# Side-chain variation in a minibinder for cytidine deaminase

The target is cytidine deaminase from Negativicutes.

Target sequence: MLNEDVLDTLVMTAMSSMRNAYTEHDALAVGACLLASDGTLYSGCTIDNGSGPLIMTAEMVAIAKAVSDGKRDFDAIAVVADTDKPFIPSGLSCQLLSEFHVPELIMANTKGDVESVQLDDLLPYARRREELLSSGPSFLFMEEED

Starting binder sequence: SFDDLEEELREFRRLAADAERLLREFGIESLEEARRAIGELRRILRRLPFPSISDFRLNFLLRRIFARMQ

Predicted complex (target, then binder):
């Protein structure tokens, strides 16, 4: 588990990116800060679009920057939005984080509320949900929330 | 660079320590009191737009400081 100062630092860095969000189609402004294992930080923010498939989430932008810079090993990602409770990324974002083996997700709001989860602890539940969806009718249960 | 985290962590710790010291020096004991004090300083200084209490980073920092002081 990350030190509380490190956790707060990642959230505040993500909040700086949140202020740069492009939200012209009413998307929620979200900021992200991805920590690579070598100590490099990659920030991202919501990039809205009138066409839903073109919307880029803050965490997607952060990962894209890190991977394009050649990073493959990550320690944590912080995501933050101006919400009543810590911002919860979509299931698509959680699948993205799982693909790149990001082990810790830090969810925050601008009010000082912070929750952290280990994605490895969620893997059994995520895999179980995928199995149920594969065996039944196709569901679009994950809505774009960014 | 591989020093990004250490840089941001050092800056966070410096800002938090300075804010806590000032809050204690002026006897500010609550988030509401801090918000009012910052608003008044904004009106007095005028050299740059001082962050309003709605500045998300400042609000988050203050809430974390008061949580840790309690």
């Amino acid at each position: 588990m990350l030190n509380e100062d490190v956790l707060d630092t990642l959230v505040m860095t993500a909040m700086s990116s949140m202020r740069n969000a492009y939200t012209e189609h009413d998307a929620l402004a979200v900021g992200a800060c991805l920590l690579a294992s070598d100590g490099t930080l990659y920030s991202g923010c919501t990039i809205d679009n009138g066409s839903g498939p073109l919307i880029m989430t803050a965490e997607m932008v952060a990962i894209a920057k890190a991977v394009s810079d050649g990073k493959r090993d990550f320690d944590a990602i912080a995501v933050v939005a101006d919400t009543d409770k810590p911002f919860i990324p979509s299931g698509l974002s959680c699948q993205l984080l799982s693909e790149f083996h990001v082990p810790e997700l830090i969810m925050a709001n601008t009010k000082g509320d912070v929750e952290s989860v280990q994605l490895d602890d969620l893997l059994p539940y995520a895999r179980r949900r995928e199995e149920l969806l594969s065996s039944g009718p196709s569901f679009l249960f994950m809505e774009e929330e960014d | 660079s591989f020093d990004d985290l250490e840089e941001e962590l050092r800056e966070f710790r410096r800002l938090a320590a300075d804010a806590e010291r000032l809050l204690r020096e002026f006897g500010i004991e609550s988030l509401e009191e801090a918000r009012r004090a910052i608003g008044e300083l904004r009106r007095i200084l005028r050299r740059l737009p001082f962050p309003s209490i709605s500045d998300f980073r400042l609000n988050f920092l203050l809430r974390r400081i008061f949580a840790r002081m309690q």

All structures and binding effects described here are computed, and none has been measured.

## 1. Ser1Gly and Arg13Ile

Mutating the binder with Ser1Gly at its N-terminus and Arg13Ile in helix 1 gives a large predicted loss against the starting design, which remains the baseline. Binder Ser1 makes a backbone hydrogen bond to target Thr40, and binder Arg13 forms a salt bridge with target Asp5. Isoleucine cannot pair with that charge, a plausible cost, but the variant cannot be placed reliably and the two effects are inseparable.

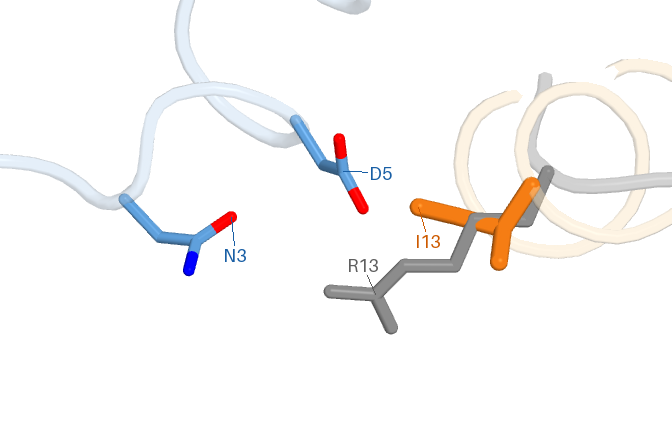
Arg13Ile near target Asn3 and Asp5, overlaid on the baseline pose, with the old side chain gray, the new one orange and target residues blue. Dashes in these pictures mark polar contacts in a single prediction; a bond that most other predictions lack is treated as absent in the text.

## 2. Arg63Tyr

With Arg63Tyr in helix 3, the modelled interaction gets much weaker. The binder's arginine lies against target Lys111 and Gly112 and hydrogen-bonds to the backbone of the former. No dependable arrangement emerges for tyrosine; its rigid ring may fit poorly beside this target loop. Arg63 stays.

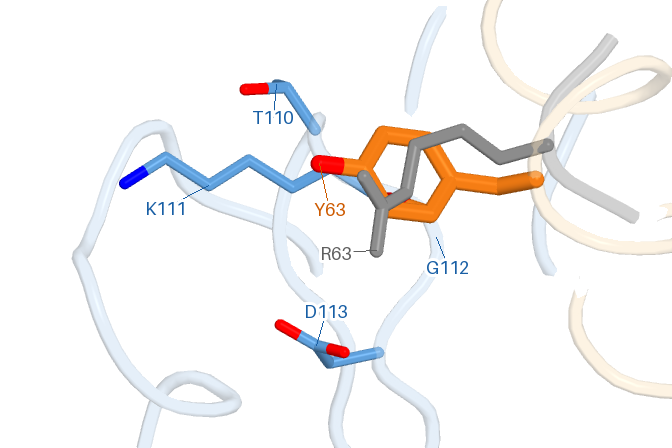
Arg63Tyr beside target Thr110, Lys111, Gly112 and Asp113.

## 3. Arg13Lys and Arg57Ser

The design combining Arg13Lys in helix 1 with Arg57Ser in helix 3 is predicted to bind worse and is set aside. Lysine preserves the charge facing target Asp5, whereas serine probably lacks the reach that lets binder Arg57 cover target Met12 and Met15 and hydrogen-bond to target Ser16. The new geometry is uncertain, and either mutation could be responsible.

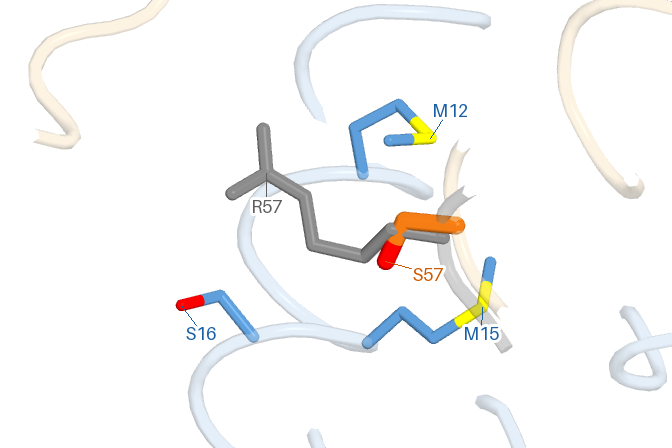
Arg57Ser with target Met12, Met15 and Ser16.

## 4. Phe2His and Arg64Thr

Pairing Phe2His in the N-terminal loop with Arg64Thr in helix 3 is computed to be unfavorable, so the baseline stands. Binder Phe2 rests on target Asp38, while binder Arg64 forms salt bridges with target Glu4 and Asp8. Removing a positive charge from this acidic patch is a likely cost, though the paired mutations and an unresolved binding mode leave that unproven.

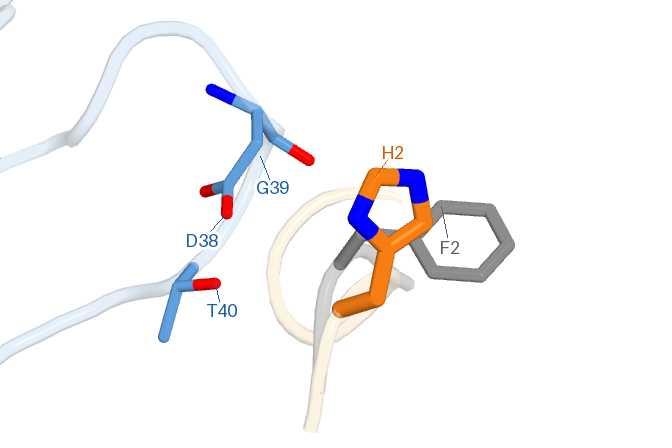
Phe2His near target Asp38, Gly39 and Thr40.

## 5. Asp18Gln

Asp18Gln, in helix 1, brings a predicted loss and is not retained. The aspartate has no persistent contact with the target, and the variant's placement is unreliable, so the contacts do not explain this result.

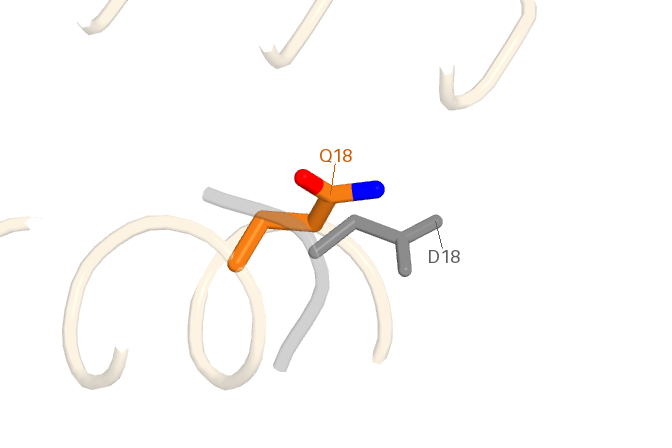
Asp18Gln overlaid on the baseline pose, with no target residue near enough to draw.

## 6. Phe56Gln

Phe56Gln, in helix 3, brings a large predicted gain and becomes the baseline. Phenylalanine touches target Met18, Asp82 and Thr110; glutamine keeps only the threonine contact. Elsewhere, binder Arg64 gains contact with target Val114, and binder Arg68 a salt bridge with target Glu4. A polar side chain may suit the neighboring aspartate and threonine better than an aromatic ring, allowing the helix to settle differently.

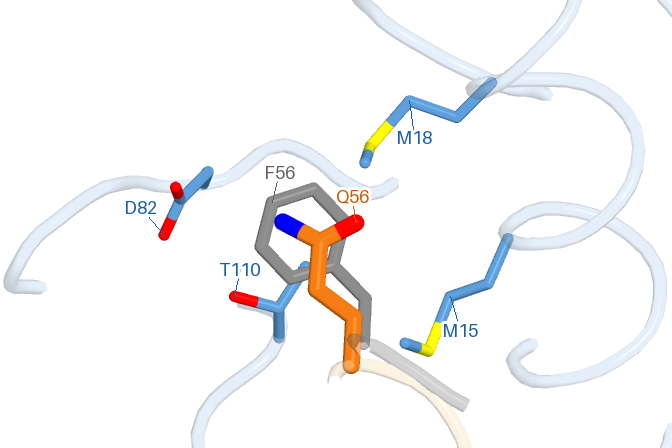
Phe56Gln among target Met15, Met18, Asp82 and Thr110.

## 7. Arg57Gln and Arg63Ala

With Arg57Gln and Arg63Ala, both in helix 3, the modelled interaction gets stronger, and both are carried forward. Binder Gln57 keeps the packing against target Met12 and Met15, adding hydrogen bonds to target Ser16 and the Met12 backbone. Binder Ala63 gives up the baseline's salt bridge with target Asp113 and only grazes target Lys111 and Gly112, while binder Asn59 gains a hydrogen bond to the target's Thr110 backbone. Shorter side chains may let the helix seat more closely, but neither mutation can be credited alone.

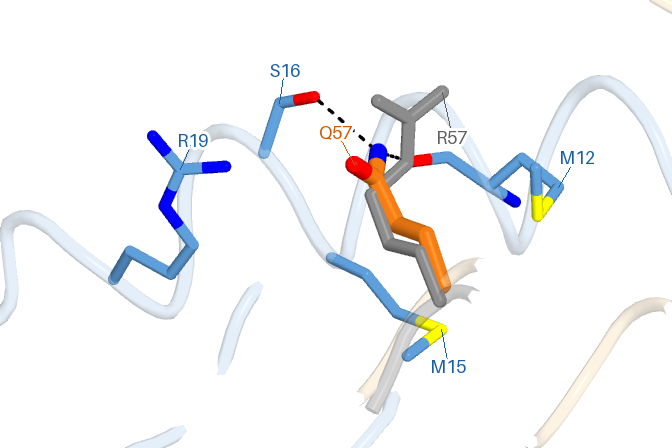
Arg57Gln facing target Met12, Met15, Ser16 and Arg19.

## 8. Ser1Asp and Phe60Ile

Combining Ser1Asp at the N-terminus with Phe60Ile in helix 3 is computed to be strongly unfavorable, and neither is kept. In the baseline, binder Ser1 hydrogen-bonds to target Thr40, and binder Phe60 nestles among target Asp8, Val11, Met12, Met15, Thr110, Gly112 and Val114. The variant has no well-defined position. Isoleucine probably fills this largely nonpolar site less completely than the ring, although the terminal mutation may contribute.

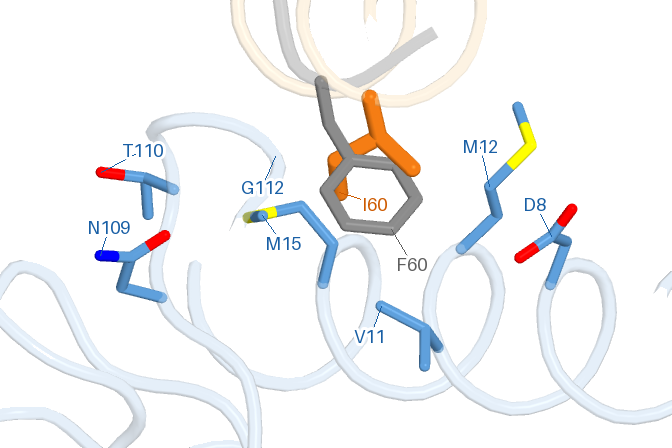
Phe60Ile amid target Asp8, Val11, Met12, Met15, Asn109, Thr110 and Gly112.

## 9. Phe2Tyr and Asp4Glu

Phe2Tyr and Asp4Glu, in the N-terminal loop, leave predicted binding essentially unchanged and are not adopted. Either ring merely brushes target Asp38. Glutamate loses contact with target Thr40 but preserves the packing against target Leu41 and the hydrogen bond to its backbone, consistent with a loop that tolerates conservative changes.

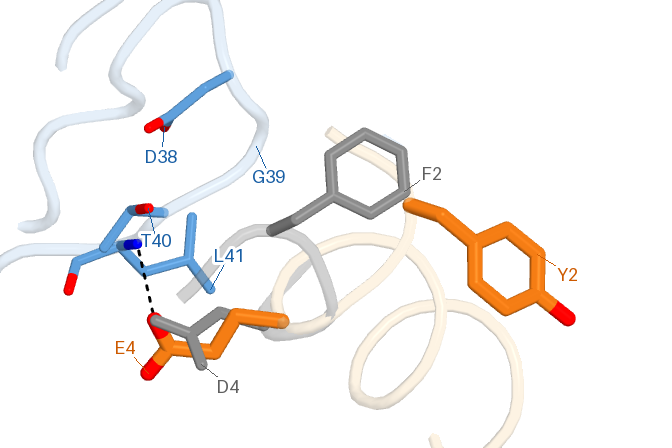
Asp4Glu and Phe2Tyr along target Asp38, Gly39, Thr40 and Leu41.

## 10. Ser54Tyr

The design carrying Ser54Tyr, in the loop before helix 3, is predicted to bind much worse and is dropped. The binder's small serine sits against target Arg19. Tyrosine may be too bulky there, although no trustworthy model of the complex is available to show a clash.

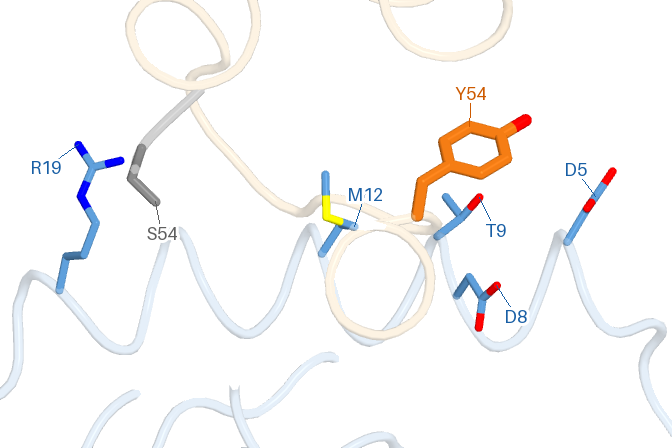
Ser54Tyr overlaid on the baseline pose, with target Asp5, Asp8, Thr9, Met12 and Arg19.

## 11. Leu5Ser and Arg64Asn

Leu5Ser in helix 1 and Arg64Asn in helix 3 produce a large predicted loss, leaving the baseline intact. Binder Leu5 contacts target Leu35 and Gly39. Binder Arg64 pairs with target Glu4 and Asp8 and reaches target Gly112 and Val114. The variant's orientation is doubtful, but removing both a hydrophobic anchor and a complementary charge could undermine separate parts of the interface.

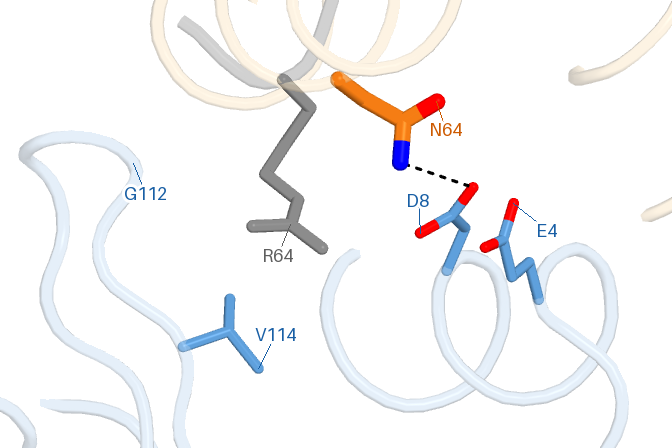
Arg64Asn near target Glu4, Asp8, Gly112 and Val114.

## 12. Leu9Asn and Phe60Thr

When Leu9Asn in helix 1 accompanies Phe60Thr in helix 3, the modelled interaction gets far weaker, and both are discarded. Binder Leu9 lies against target Asp5 and Val6, and binder Phe60 fills the site around target Val11, Met12 and Met15. Smaller polar replacements presumably bury less nonpolar surface, though their contacts cannot be assigned with confidence.

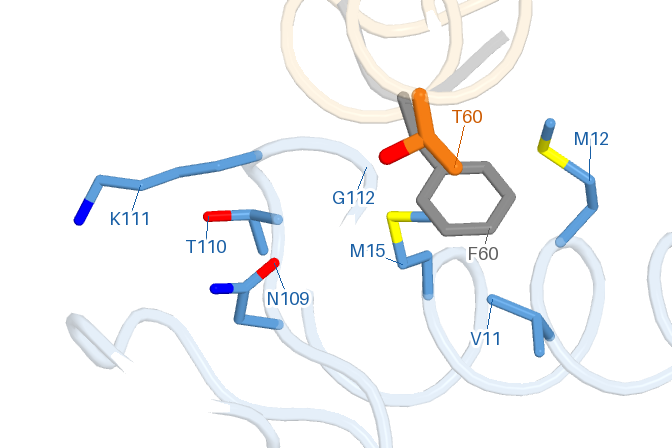
Phe60Thr with target Val11, Met12, Met15 and Asn109 through Gly112.

## 13. Asp4Thr and Pro49Gly

Asp4Thr in the N-terminal loop, together with Pro49Gly in the loop before helix 3, is computed to be strongly favorable and sets a new baseline. Threonine loses the aspartate's hydrogen bond to the target's Leu41 backbone and only skims target Gly39 and Leu41. Neither residue at binder position 49 makes a lasting target contact.

Elsewhere, binder Asp3 gains a main-chain hydrogen bond with target Leu41, binder Phe12 reaches target Thr9, and the binder's Ser52 backbone bonds to target Arg19, while binder Leu5 stops packing against target Gly39. Both loops may be adjusting, perhaps helped by glycine's flexibility, but each mutation's share is unknown.

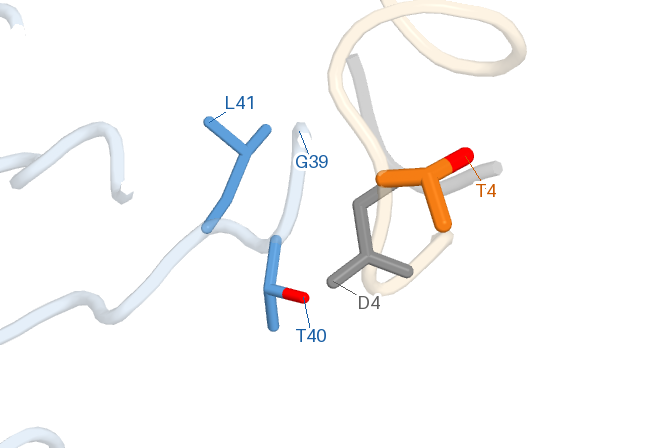
Asp4Thr beside target Gly39, Thr40 and Leu41.

## 14. Gln56Asn

Gln56Asn, in helix 3, is computed to be neutral, and glutamine stays. Both amides contact target Thr110, suggesting that the exact length of this polar side chain matters little.

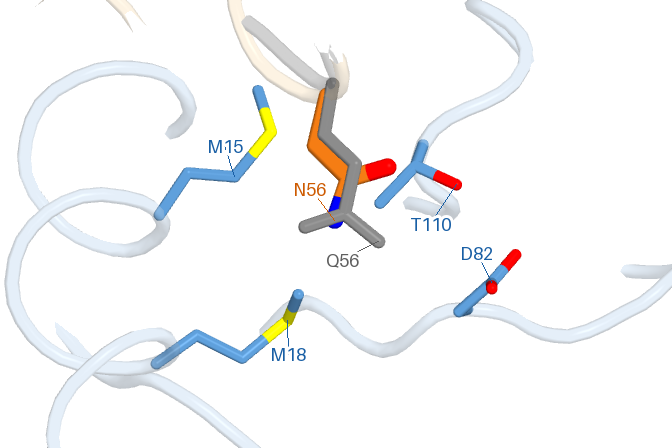
Gln56Asn among target Met15, Met18, Asp82 and Thr110.

## 15. Gln57Trp

With Gln57Trp in helix 3, the design is predicted to bind worse and is not kept. Tryptophan reproduces glutamine's contacts with target Met12, Met15 and Ser16. However, binder Phe12 loses target Thr9, and binder Ser52 and Ser54 both lose target Arg19. The large indole may preserve its local interactions at the price of displacing other parts of the binder.

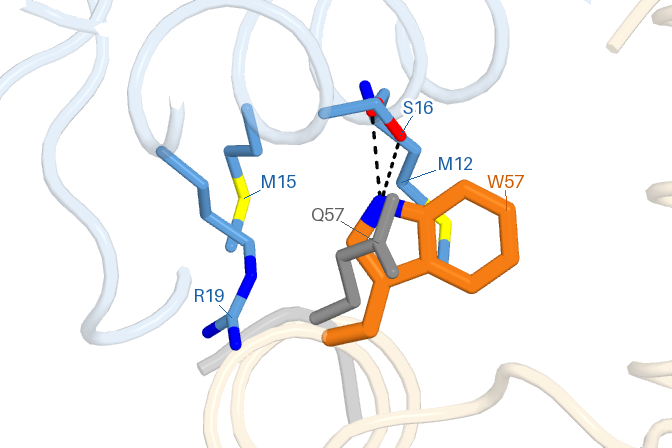
Gln57Trp facing target Met12, Met15, Ser16 and Arg19.

## 16. Leu5Tyr and Arg35Lys

Leu5Tyr in helix 1 and Arg35Lys in helix 2 give a predicted loss, so neither advances. Tyrosine keeps leucine's contacts with target Val6 and Leu35 and adds packing against target Gly39 and Leu41. Binder Leu9 and Phe60 also gain target Thr9 and Thr110, respectively. Lysine, however, loses arginine's hydrogen bond to the target's Lys111 backbone. That loss, or a poorly accommodated tyrosine, may outweigh the extra packing.

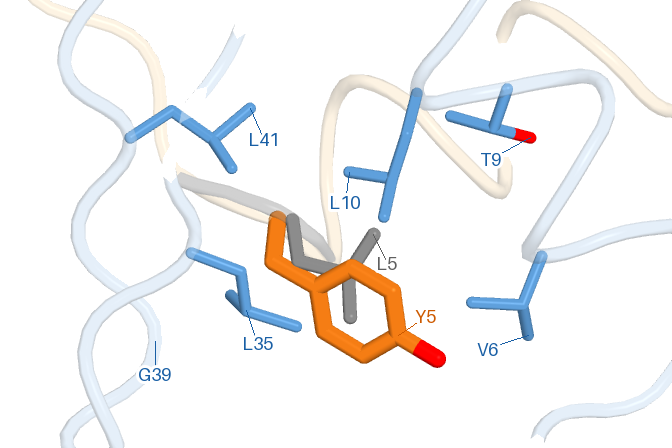
Leu5Tyr with target Val6, Thr9, Leu10, Leu35, Gly39 and Leu41.

## 17. Ser52Thr

Ser52Thr, in the loop before helix 3, leaves the modelled interaction about as strong, and serine remains. Either residue bonds to target Arg19 through its own backbone, which probably explains why an added methyl group matters little.

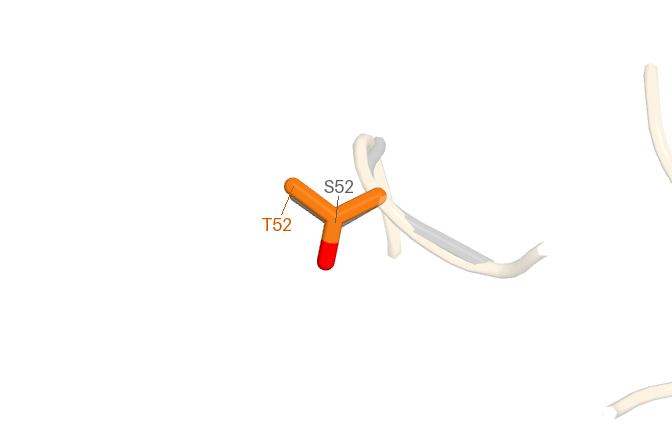
Ser52Thr, with no target residue close enough to be drawn.

## 18. Phe12Asn and Gln56Asn

The design with Phe12Asn in helix 1 and Gln56Asn in helix 3 is predicted to bind about as well as the baseline, which stands. Of the ring's contacts with target Asp5, Asp8, Thr9 and Met12, binder Asn12 keeps only Thr9, which binder Leu9 now also touches. Target Asp5 loses packing from binder Arg13 and its salt bridge with binder Arg68, while binder Asn56 still meets target Thr110. Since Gln56Asn alone is neutral, the ring at position 12 appears dispensable despite its broad contact.

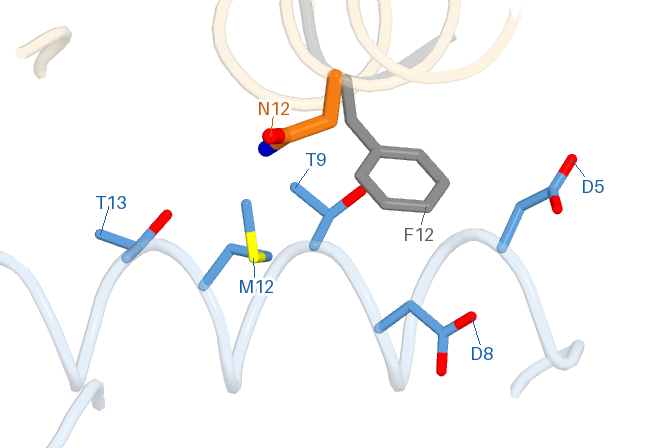
Phe12Asn opposite target Asp5, Asp8, Thr9, Met12 and Thr13.

## 19. Gln56Asp and Arg64Lys

Gln56Asp and Arg64Lys, both in helix 3, yield no appreciable predicted change and are not carried forward. Binder Asp56 keeps contact with target Thr110 but brings a like charge near target Asp82. Binder Lys64 loses target Val114 while forming salt bridges with target Asp8, as before, and Glu4. Conserving the positive charge may suffice, although opposing effects could also cancel.

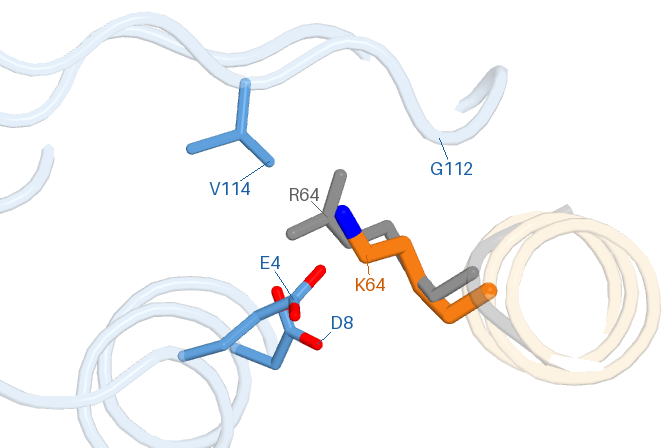
Arg64Lys near target Glu4, Asp8, Gly112 and Val114.

## The final design and the target's preferences

Design 13 ranks best overall, carrying Asp4Thr, Pro49Gly, Phe56Gln, Arg57Gln and Arg63Ala. It is predicted to bind far better than the start, with a confidently modelled interface.

Final binder sequence: SFDTLEEELREFRRLAADAERLLREFGIESLEEARRAIGELRRILRRLGFPSISDQQLNFLLARIFARMQ

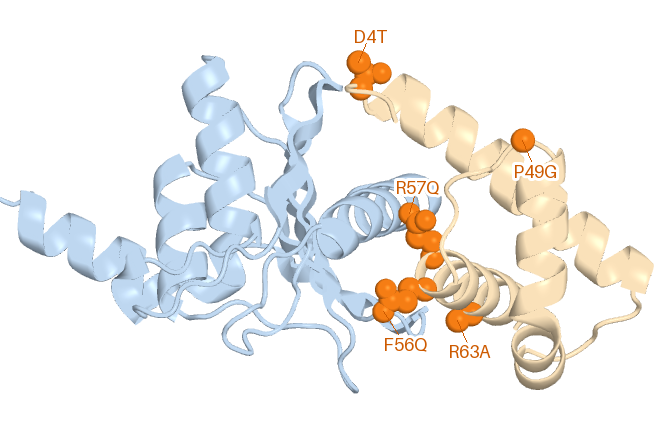
The final complex, with the target pale blue, the binder pale orange and side chains that differ from the start as orange spheres.

The predictions favor a binder whose helix 3 places an aromatic ring, Phe60, among target Val11, Met12, Met15 and Val114, with binder Leu5 and Leu9 covering the patch around target Val6. Positive side chains at binder positions 13, 64 and 68 complement target Glu4, Asp5 and Asp8. These assignments rest on contacts and paired mutations, so individual contributions remain uncertain.

Around that core, the predictions favor a modest polar residue at binder position 56, and glutamine at 57 together with alanine at 63. Threonine at 4 with glycine at 49 is also preferred, accompanied by hydrogen bonds from the binder's backbone to target Leu41 and Arg19. The predictions argue against bulky aromatics at binder positions 54, 56, 57 and 63, and against designs that shrink Phe60 or remove the positive charge at 13 or 64.